A histidine sits among isoleucines on the catalytic subunit of molybdopterin synthase from Sphingomonadales, a polar side chain in oily company. That protein is our target, and we are comparing a series of nanobody variants against it. Every structure and binding effect here is a model's prediction, and none is a laboratory result.

Here is the target: MIDARIQAGDFEPGRQLQRLEELGAGAIASMTIVLRAAADVREVQIDHYPALARNVLARIAAEAETRFGLSGIILIHRHGLLAPGDRIALAAATSADPKAALDGCAFLSESLGKTAPFWRKDVKEDGSAVWR

And here is the starting nanobody: QWQLVESGGGLVQAGGSLRLSCTASGFVLDGHFEGWYRQTAGNEREWVALIMGNGPDLYADSVKGRFTISRDNAKNTVYLQMNSLKPEDTAVYYCTAPMLKPSAYGRKYWGQGTPVTVSS

Computed backbone of the complex, before any changes:
């Protein structure tokens, strides 16, 4: 099972892990990415190109499944207006082999951070903004 | 210190070609997720092309079939071959590379840009 998606709304990591438990593979590893920013940042806007983002997430998930022999993958990435401290992404993997689940999750989370076709604008408390 | 330097921009007639170069110093391009963006006056930057490294490279629909992204590892350089240029391709072109540090989520190295003008 591969579920790779992009959404504006928040997500519940525990609910997503339950979906992987239902596959019965054995081991689950997950990484929730929380948005961090400098102390003077009030909000963060995450922009994307929907078709590009879907293709990249699908390619990342497919490579992880093949490389690590994963039984299930969940990738979620948020877009739109966020605040520091909000959840921005989830990478989760399941396998009968615990090491495969851990290594697959690490690959997924690193790939999201490196390759996520999203761009970021930090809006400061004084109203000025910086593209990152 | 790091630097990304674009070159190869200029004035060209519609239907013509240009090859943009982007050379990194102070860090190594690893051939994964380097990309090109462009920006017209008064607008947000738009994505153009992305090196995937582990499969077919990706292109925006507006340039697909006309532009080709490539790399030369020995020169630490990424290229954008732009063929069949249209006036709508007029923009400042920026190359990017991902920041590989964990605390830099969603951040990219950006070059200063190279202007391209396509006359009708």
């Amino acid at each position: 099972m591969i579920d790779a998606r992009i959404q504006a709304g928040d997500f519940e990591p525990g609910r997503q892990l339950q979906r992987l438990e239902e596959l019965g593979a054995g081991a689950i590893a997950s990484m929730t990415i929380v948005l961090r920013a400098a102390a003077d940042v009030r909000e963060v806007q995450i922009d994307h190109y929907p078709a590009l983002a879907r293709n990249v997430l699908a390619r990342i998930a497919a490579e992880a499944e093949t490389r690590f022999g994963l039984s299930g993958i969940i990738l979620i990435h948020r877009h739109g207006l966020l605040a520091p401290g909000d959840r921005i992404a989830l990478a989760a993997a399941t396998s009968a082999d615990p090491k495969a689940a851990l290594d697959g999750c690490a690959f997924l989370s690193e790939s999201l951070g490196k390759t996520a076709p999203f761009w970021r604008k930090d809006v400061k408390e004084d109203g000025s903004a910086v593209w990152r | 210190q790091w630097q990304l330097v674009e070159s190869g921009g200029g004035l060209v007639q519609a239907g013509g070609s240009l090859r943009l170069s982007c050379t990194a110093s102070g860090f190594v391009l690893d051939g994964h997720f380097e990309g090109w963006y462009r920006q017209t006056a008064g607008n947000e930057r738009e994505w153009v092309a992305l090196i995937m490294g582990n499969g077919p490279d990706l292109y925006a629909d507006s340039v697909k079939g006309r532009f080709t992204i490539s790399r030369d590892n020995a020169k630490n350089t990424v290229y954008l071959q732009m063929n069949s240029l249209k006036p709508e391709d007029t923009a400042v072109y920026y190359c990017t590379a991902p920041m590989l540090k964990p605390s830099a989520y969603g951040r990219k190295y950006w070059g200063q840009g190279t202007p391209v003008t396509v006359s009708s």

Numbering runs sequentially along each chain, without an antibody scheme, and our histidine is the target's H77. The binder's CDR3 reaches toward it, CDR2 lies along the target helix carrying L52, V56 and R59, and the framework rests on target Y49 and W119. Each step edits the best design so far, the incumbent.

We begin with F33->L/G106->S/K108->R, which ranks lower than the start. Binder F33, in CDR1, rests against target T115, while G106 and K108 in CDR3 only graze the region around target F118. The variant cannot be placed reliably, and with the edits made together we cannot blame any one.

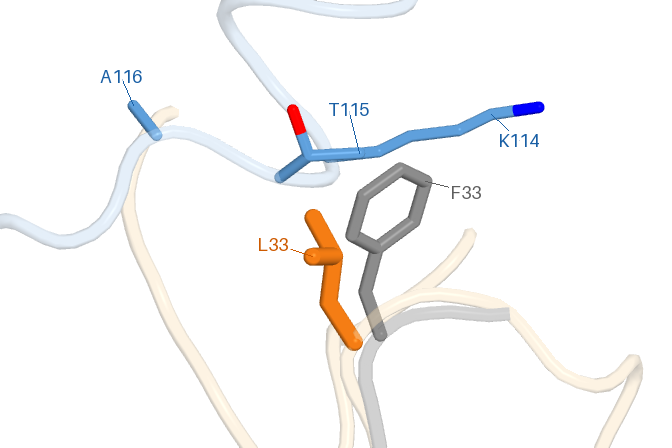
F33->L laid onto the earlier pose, with the old side chain gray, the new one orange and target K114, T115 and A116 blue. Each close-up shows one of several predicted models, with close polar atoms joined by dashes; some don't hold up in repeat predictions, and the text doesn't count them.

Now take F33->H alone: predicted affinity is about the same. Histidine keeps a flat ring where phenylalanine meets target T115, which may be why it is tolerated, but its own contacts are uncertain. The start remains the incumbent.

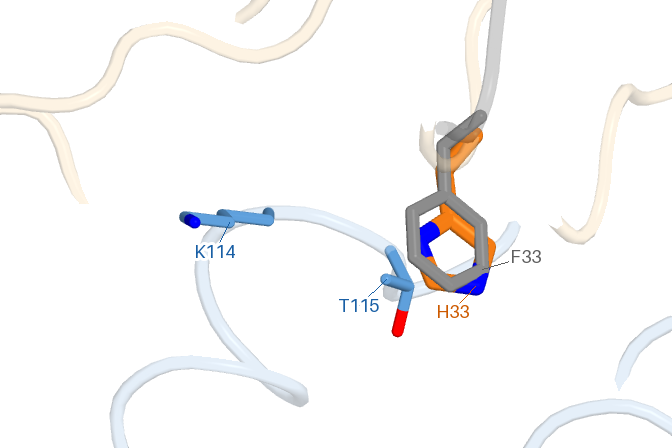
F33->H beside target K114 and T115.

Y105->K, in CDR3, is predicted to weaken binding. The tyrosine nestles among target I33, I88, L112 and G113, and both touches and hydrogen-bonds to H77. We have no trustworthy geometry for lysine, but a flexible, charged chain seems a poor substitute in such a nonpolar pocket.

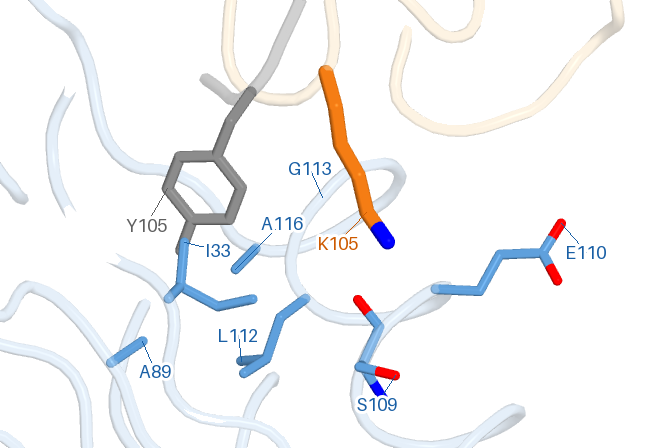
Y105->K with target I33, A89, L112 and G113.

With P98->L, the predicted effect is negative. This CDR3 proline lies against target K114, and the model cannot say where leucine settles. Proline restricts the backbone, so the loss may involve loop shape as well as that contact.

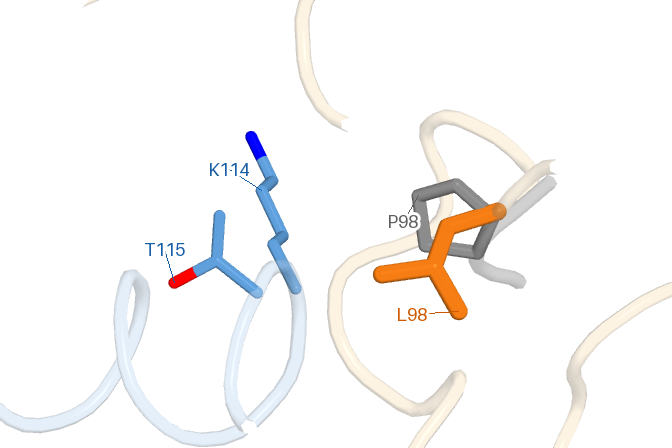
P98->L next to target K114 and T115.

Over in CDR2, P56->A ranks about level with the incumbent, and we do not carry it forward. The proline's backbone hydrogen-bonds to target R59, whereas alanine only brushes that arginine. Apparently neither the ring nor that bond contributes much.

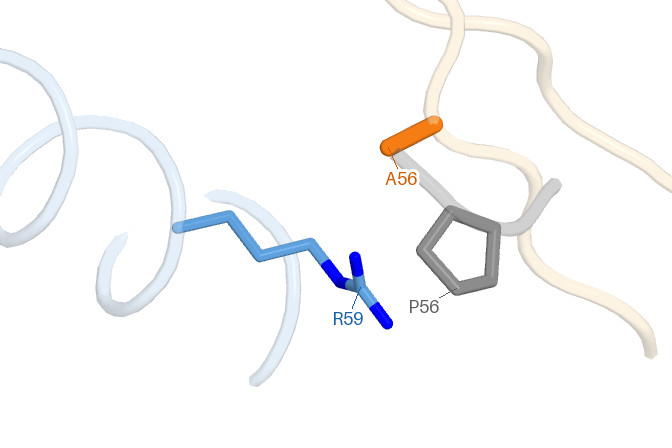
P56->A facing target R59.

The K108->N variant is less likely to bind, by the model. The binder's lysine makes only glancing contact with target A116 and F118, and the asparagine's placement is unresolved, so the contacts do not explain this result.

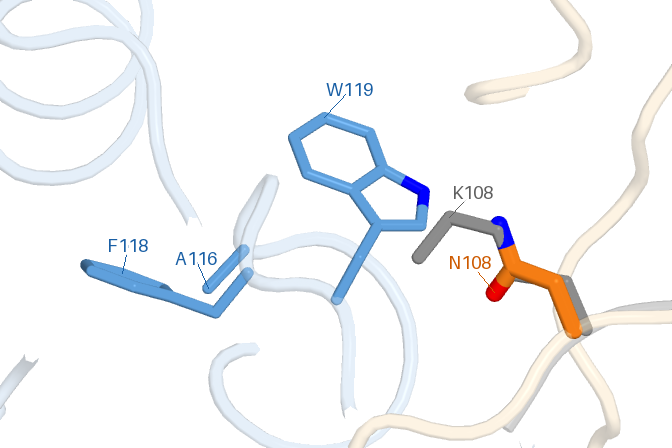
K108->N near target A116, F118 and W119.

One position back, R107->A is predicted to strengthen binding. The binder's arginine presses against target R132, putting positive charges side by side. Alanine keeps the contact and presumably relieves the repulsion. Elsewhere, binder Y105 gains a backbone hydrogen bond to target R120, while binder R45 loses its bond to target Y49. This variant becomes the incumbent.

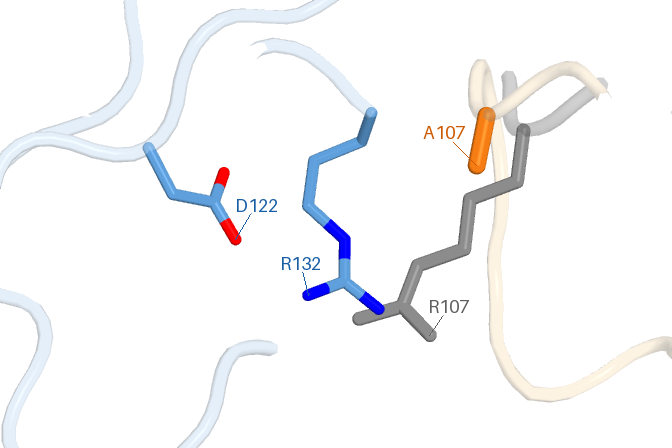
R107->A with target D122 and R132.

On that background, G106->E ranks far lower. The glycine sits lightly by target G113, F118 and R132, and the glutamate variant has no dependable pose. Perhaps a carboxylate is costly to bury here, or perhaps the loop misses glycine's flexibility.

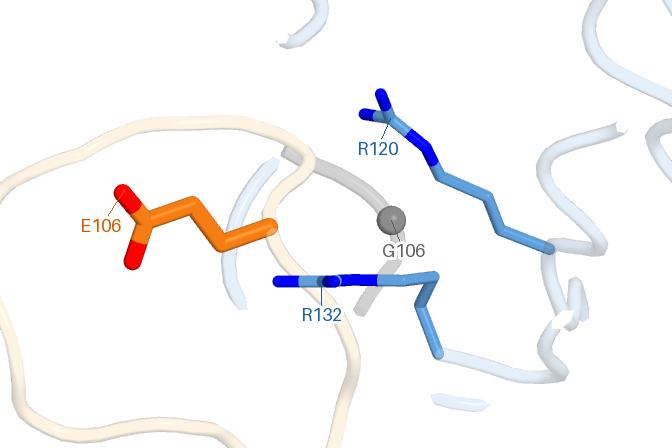
G106->E laid onto the earlier pose, near target R120 and R132.

For D30->S, in CDR1, predicted affinity is lower. In the incumbent, this aspartate forms a salt bridge with target K114. Serine's position is uncertain, but it cannot supply the negative charge, which plausibly accounts for the drop.

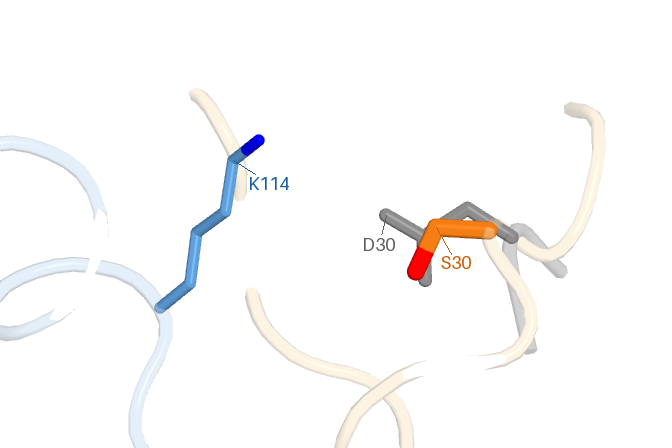
D30->S opposite target K114.

K108->D has a strongly negative predicted effect. In the current incumbent, the lysine leans on target A116 and hydrogen-bonds to the backbone of F118. The variant cannot be positioned with confidence, but aspartate is shorter, opposite in charge and unable to donate that kind of bond. Together with the asparagine result, this suggests that reach or positive charge matters.

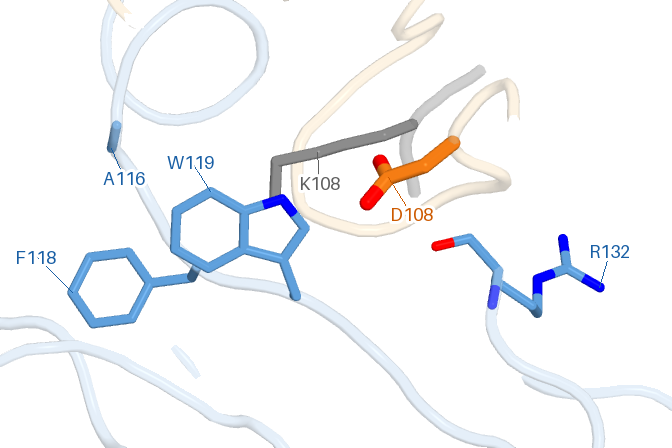
K108->D among target A116, F118, W119 and R132.

The next step combines M52->L/L58->Y/G106->L, and it ranks higher. In CDR2, methionine's packing against target V56 and R59 gives way to a light touch from leucine, and the new tyrosine keeps contact with target L52 but not N55. In CDR3, leucine settles against target I46, G113 and F118, where glycine hardly made contact.

Around them, binder R45 picks up target W131 and binder K108 picks up target W119, while binder F33 leaves target I60 and binder P56 loses its bond to target R59. Filling nonpolar space at 106 is an attractive explanation, and would point to charge as glutamate's problem, but this step does not isolate it. All three edits pass into the incumbent.

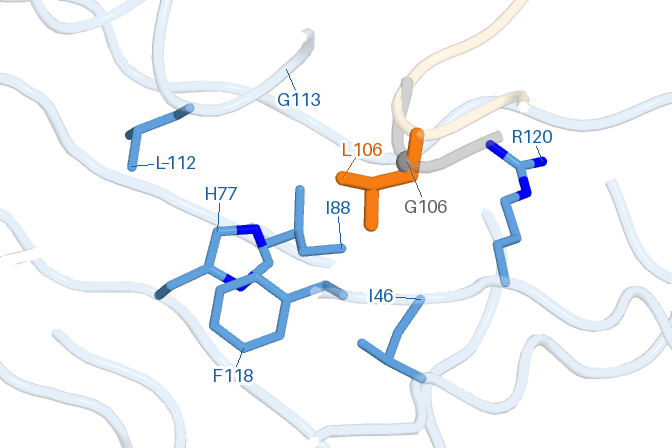
G106->L with target I46, G113, F118 and their neighbours.

We return to F33->H on this background, and predicted affinity is higher. Phenylalanine touches target V56 and T115; histidine keeps only T115. The framework contacts shift too: binder R45 gains a backbone hydrogen bond to target W119, binder W47 meets that same tryptophan as K108 leaves it, and binder A60 reaches target Y49. Since this edit was neutral earlier, its benefit seems to depend on the surrounding sequence, perhaps through how the framework seats. The histidine stays.

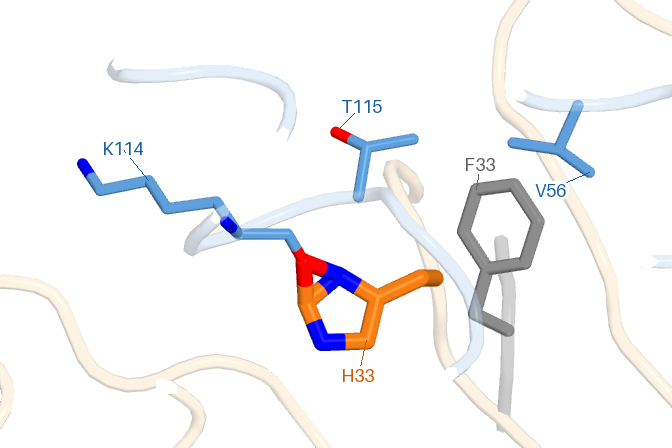
F33->H alongside target V56, K114 and T115.

Y105->K also gets another look, and is predicted to weaken binding greatly. The incumbent's tyrosine occupies its pocket, bonding to target H77 through its side chain and to target R120 through its backbone. Lysine again yields no reliable arrangement, consistent with a pocket that prefers a neutral ring.

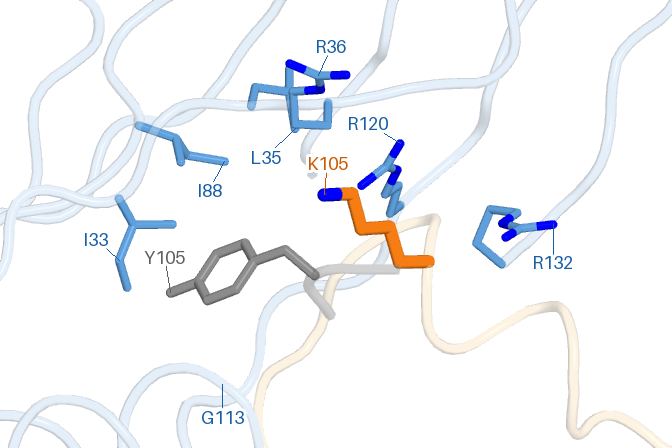
Y105->K laid onto the earlier pose, with target I33, I88, G113 and R120.

Y58->F/Y105->L/L106->G makes the design much less likely to bind, by the model. Binder position 58, against target L52 and N55, loses a hydroxyl. Position 105 loses its ring, and 106 loses the side chain that meets target I46 and F118. Stripping neighbouring CDR3 contacts is a likely cause, though the pose is unsettled and the edits cannot be separated.

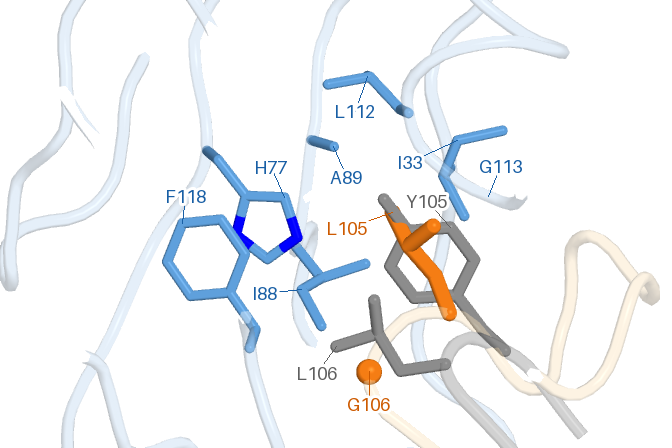
Y105->L/L106->G with target I33, H77, I88 and F118.

With L52->F/Y105->L/K108->V, predicted affinity is far lower. Binder L52 only skims target V56 and T115, whereas Y105 fills the pocket and K108 bonds to the backbone of target F118. We cannot trust any new contacts. Positions 105 and 108 are each sensitive when edited alone, so both may contribute, and the phenylalanine's effect is unknown.

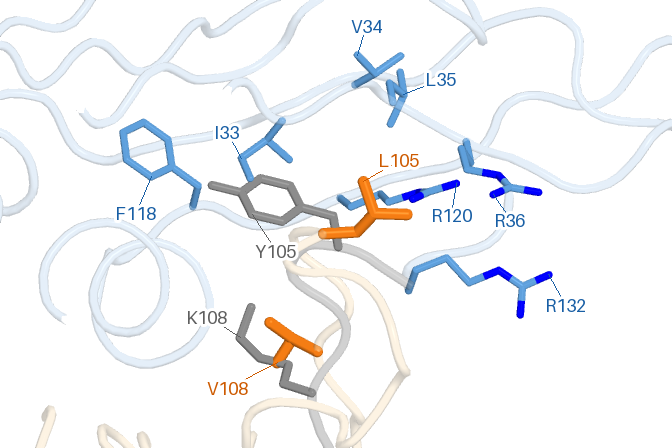
Y105->L/K108->V near target I33, F118, R120 and R132.

Y105->F ranks lower than the incumbent. Phenylalanine still lies against target I33, I88, L112 and G113, and keeps the backbone bond to target R120. What disappears is the contact and hydrogen bond with target H77. Because only a hydroxyl has been removed, we can infer that the ring holds the pocket and the hydroxyl adds something of its own.

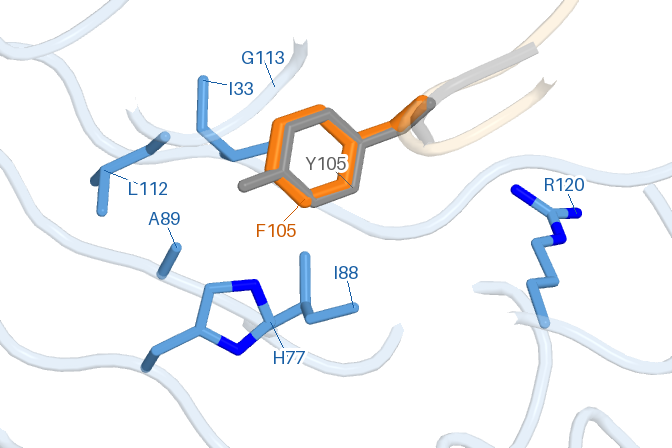
Y105->F amid target I33, H77, I88, L112 and R120.

So the best design overall carries F33->H/M52->L/L58->Y/G106->L/R107->A. It ranks far higher than the start, and its interface is modelled with confidence.

Here is its sequence: QWQLVESGGGLVQAGGSLRLSCTASGFVLDGHHEGWYRQTAGNEREWVALILGNGPDYYADSVKGRFTISRDNAKNTVYLQMNSLKPEDTAVYYCTAPMLKPSAYLAKYWGQGTPVTVSS

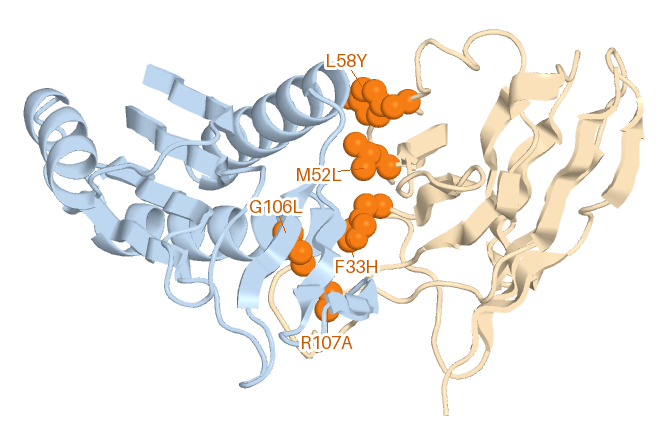
The whole final complex, with the target pale blue, the binder pale orange and side chains that differ from the start as orange spheres.

What, then, does this target want? The predictions favor a tyrosine at binder position 105, with its ring in the nonpolar pocket and its hydroxyl on target H77. Beside it they favor a small, neutral residue at 107, facing target R132, and a lysine at 108 that reaches the backbone of target F118. Leucine at 106 fits the neighbouring hydrophobic surface, although its support comes from combined edits. In CDR1 they favor aspartate at 30 and, in the final background, histidine at 33.

The rest of the modelled interface is largely aromatic. Binder Y37, W47 and W110 gather around target W119, and binder W47 and Y58 cover target L52, while binder E44 adds a salt bridge to target K121. Those framework positions are untested here. As for what to avoid, the predictions argue against lysine or a missing hydroxyl at 105, an acid at 106 or 108, a positive charge at 107, and trading the proline at 98 for leucine.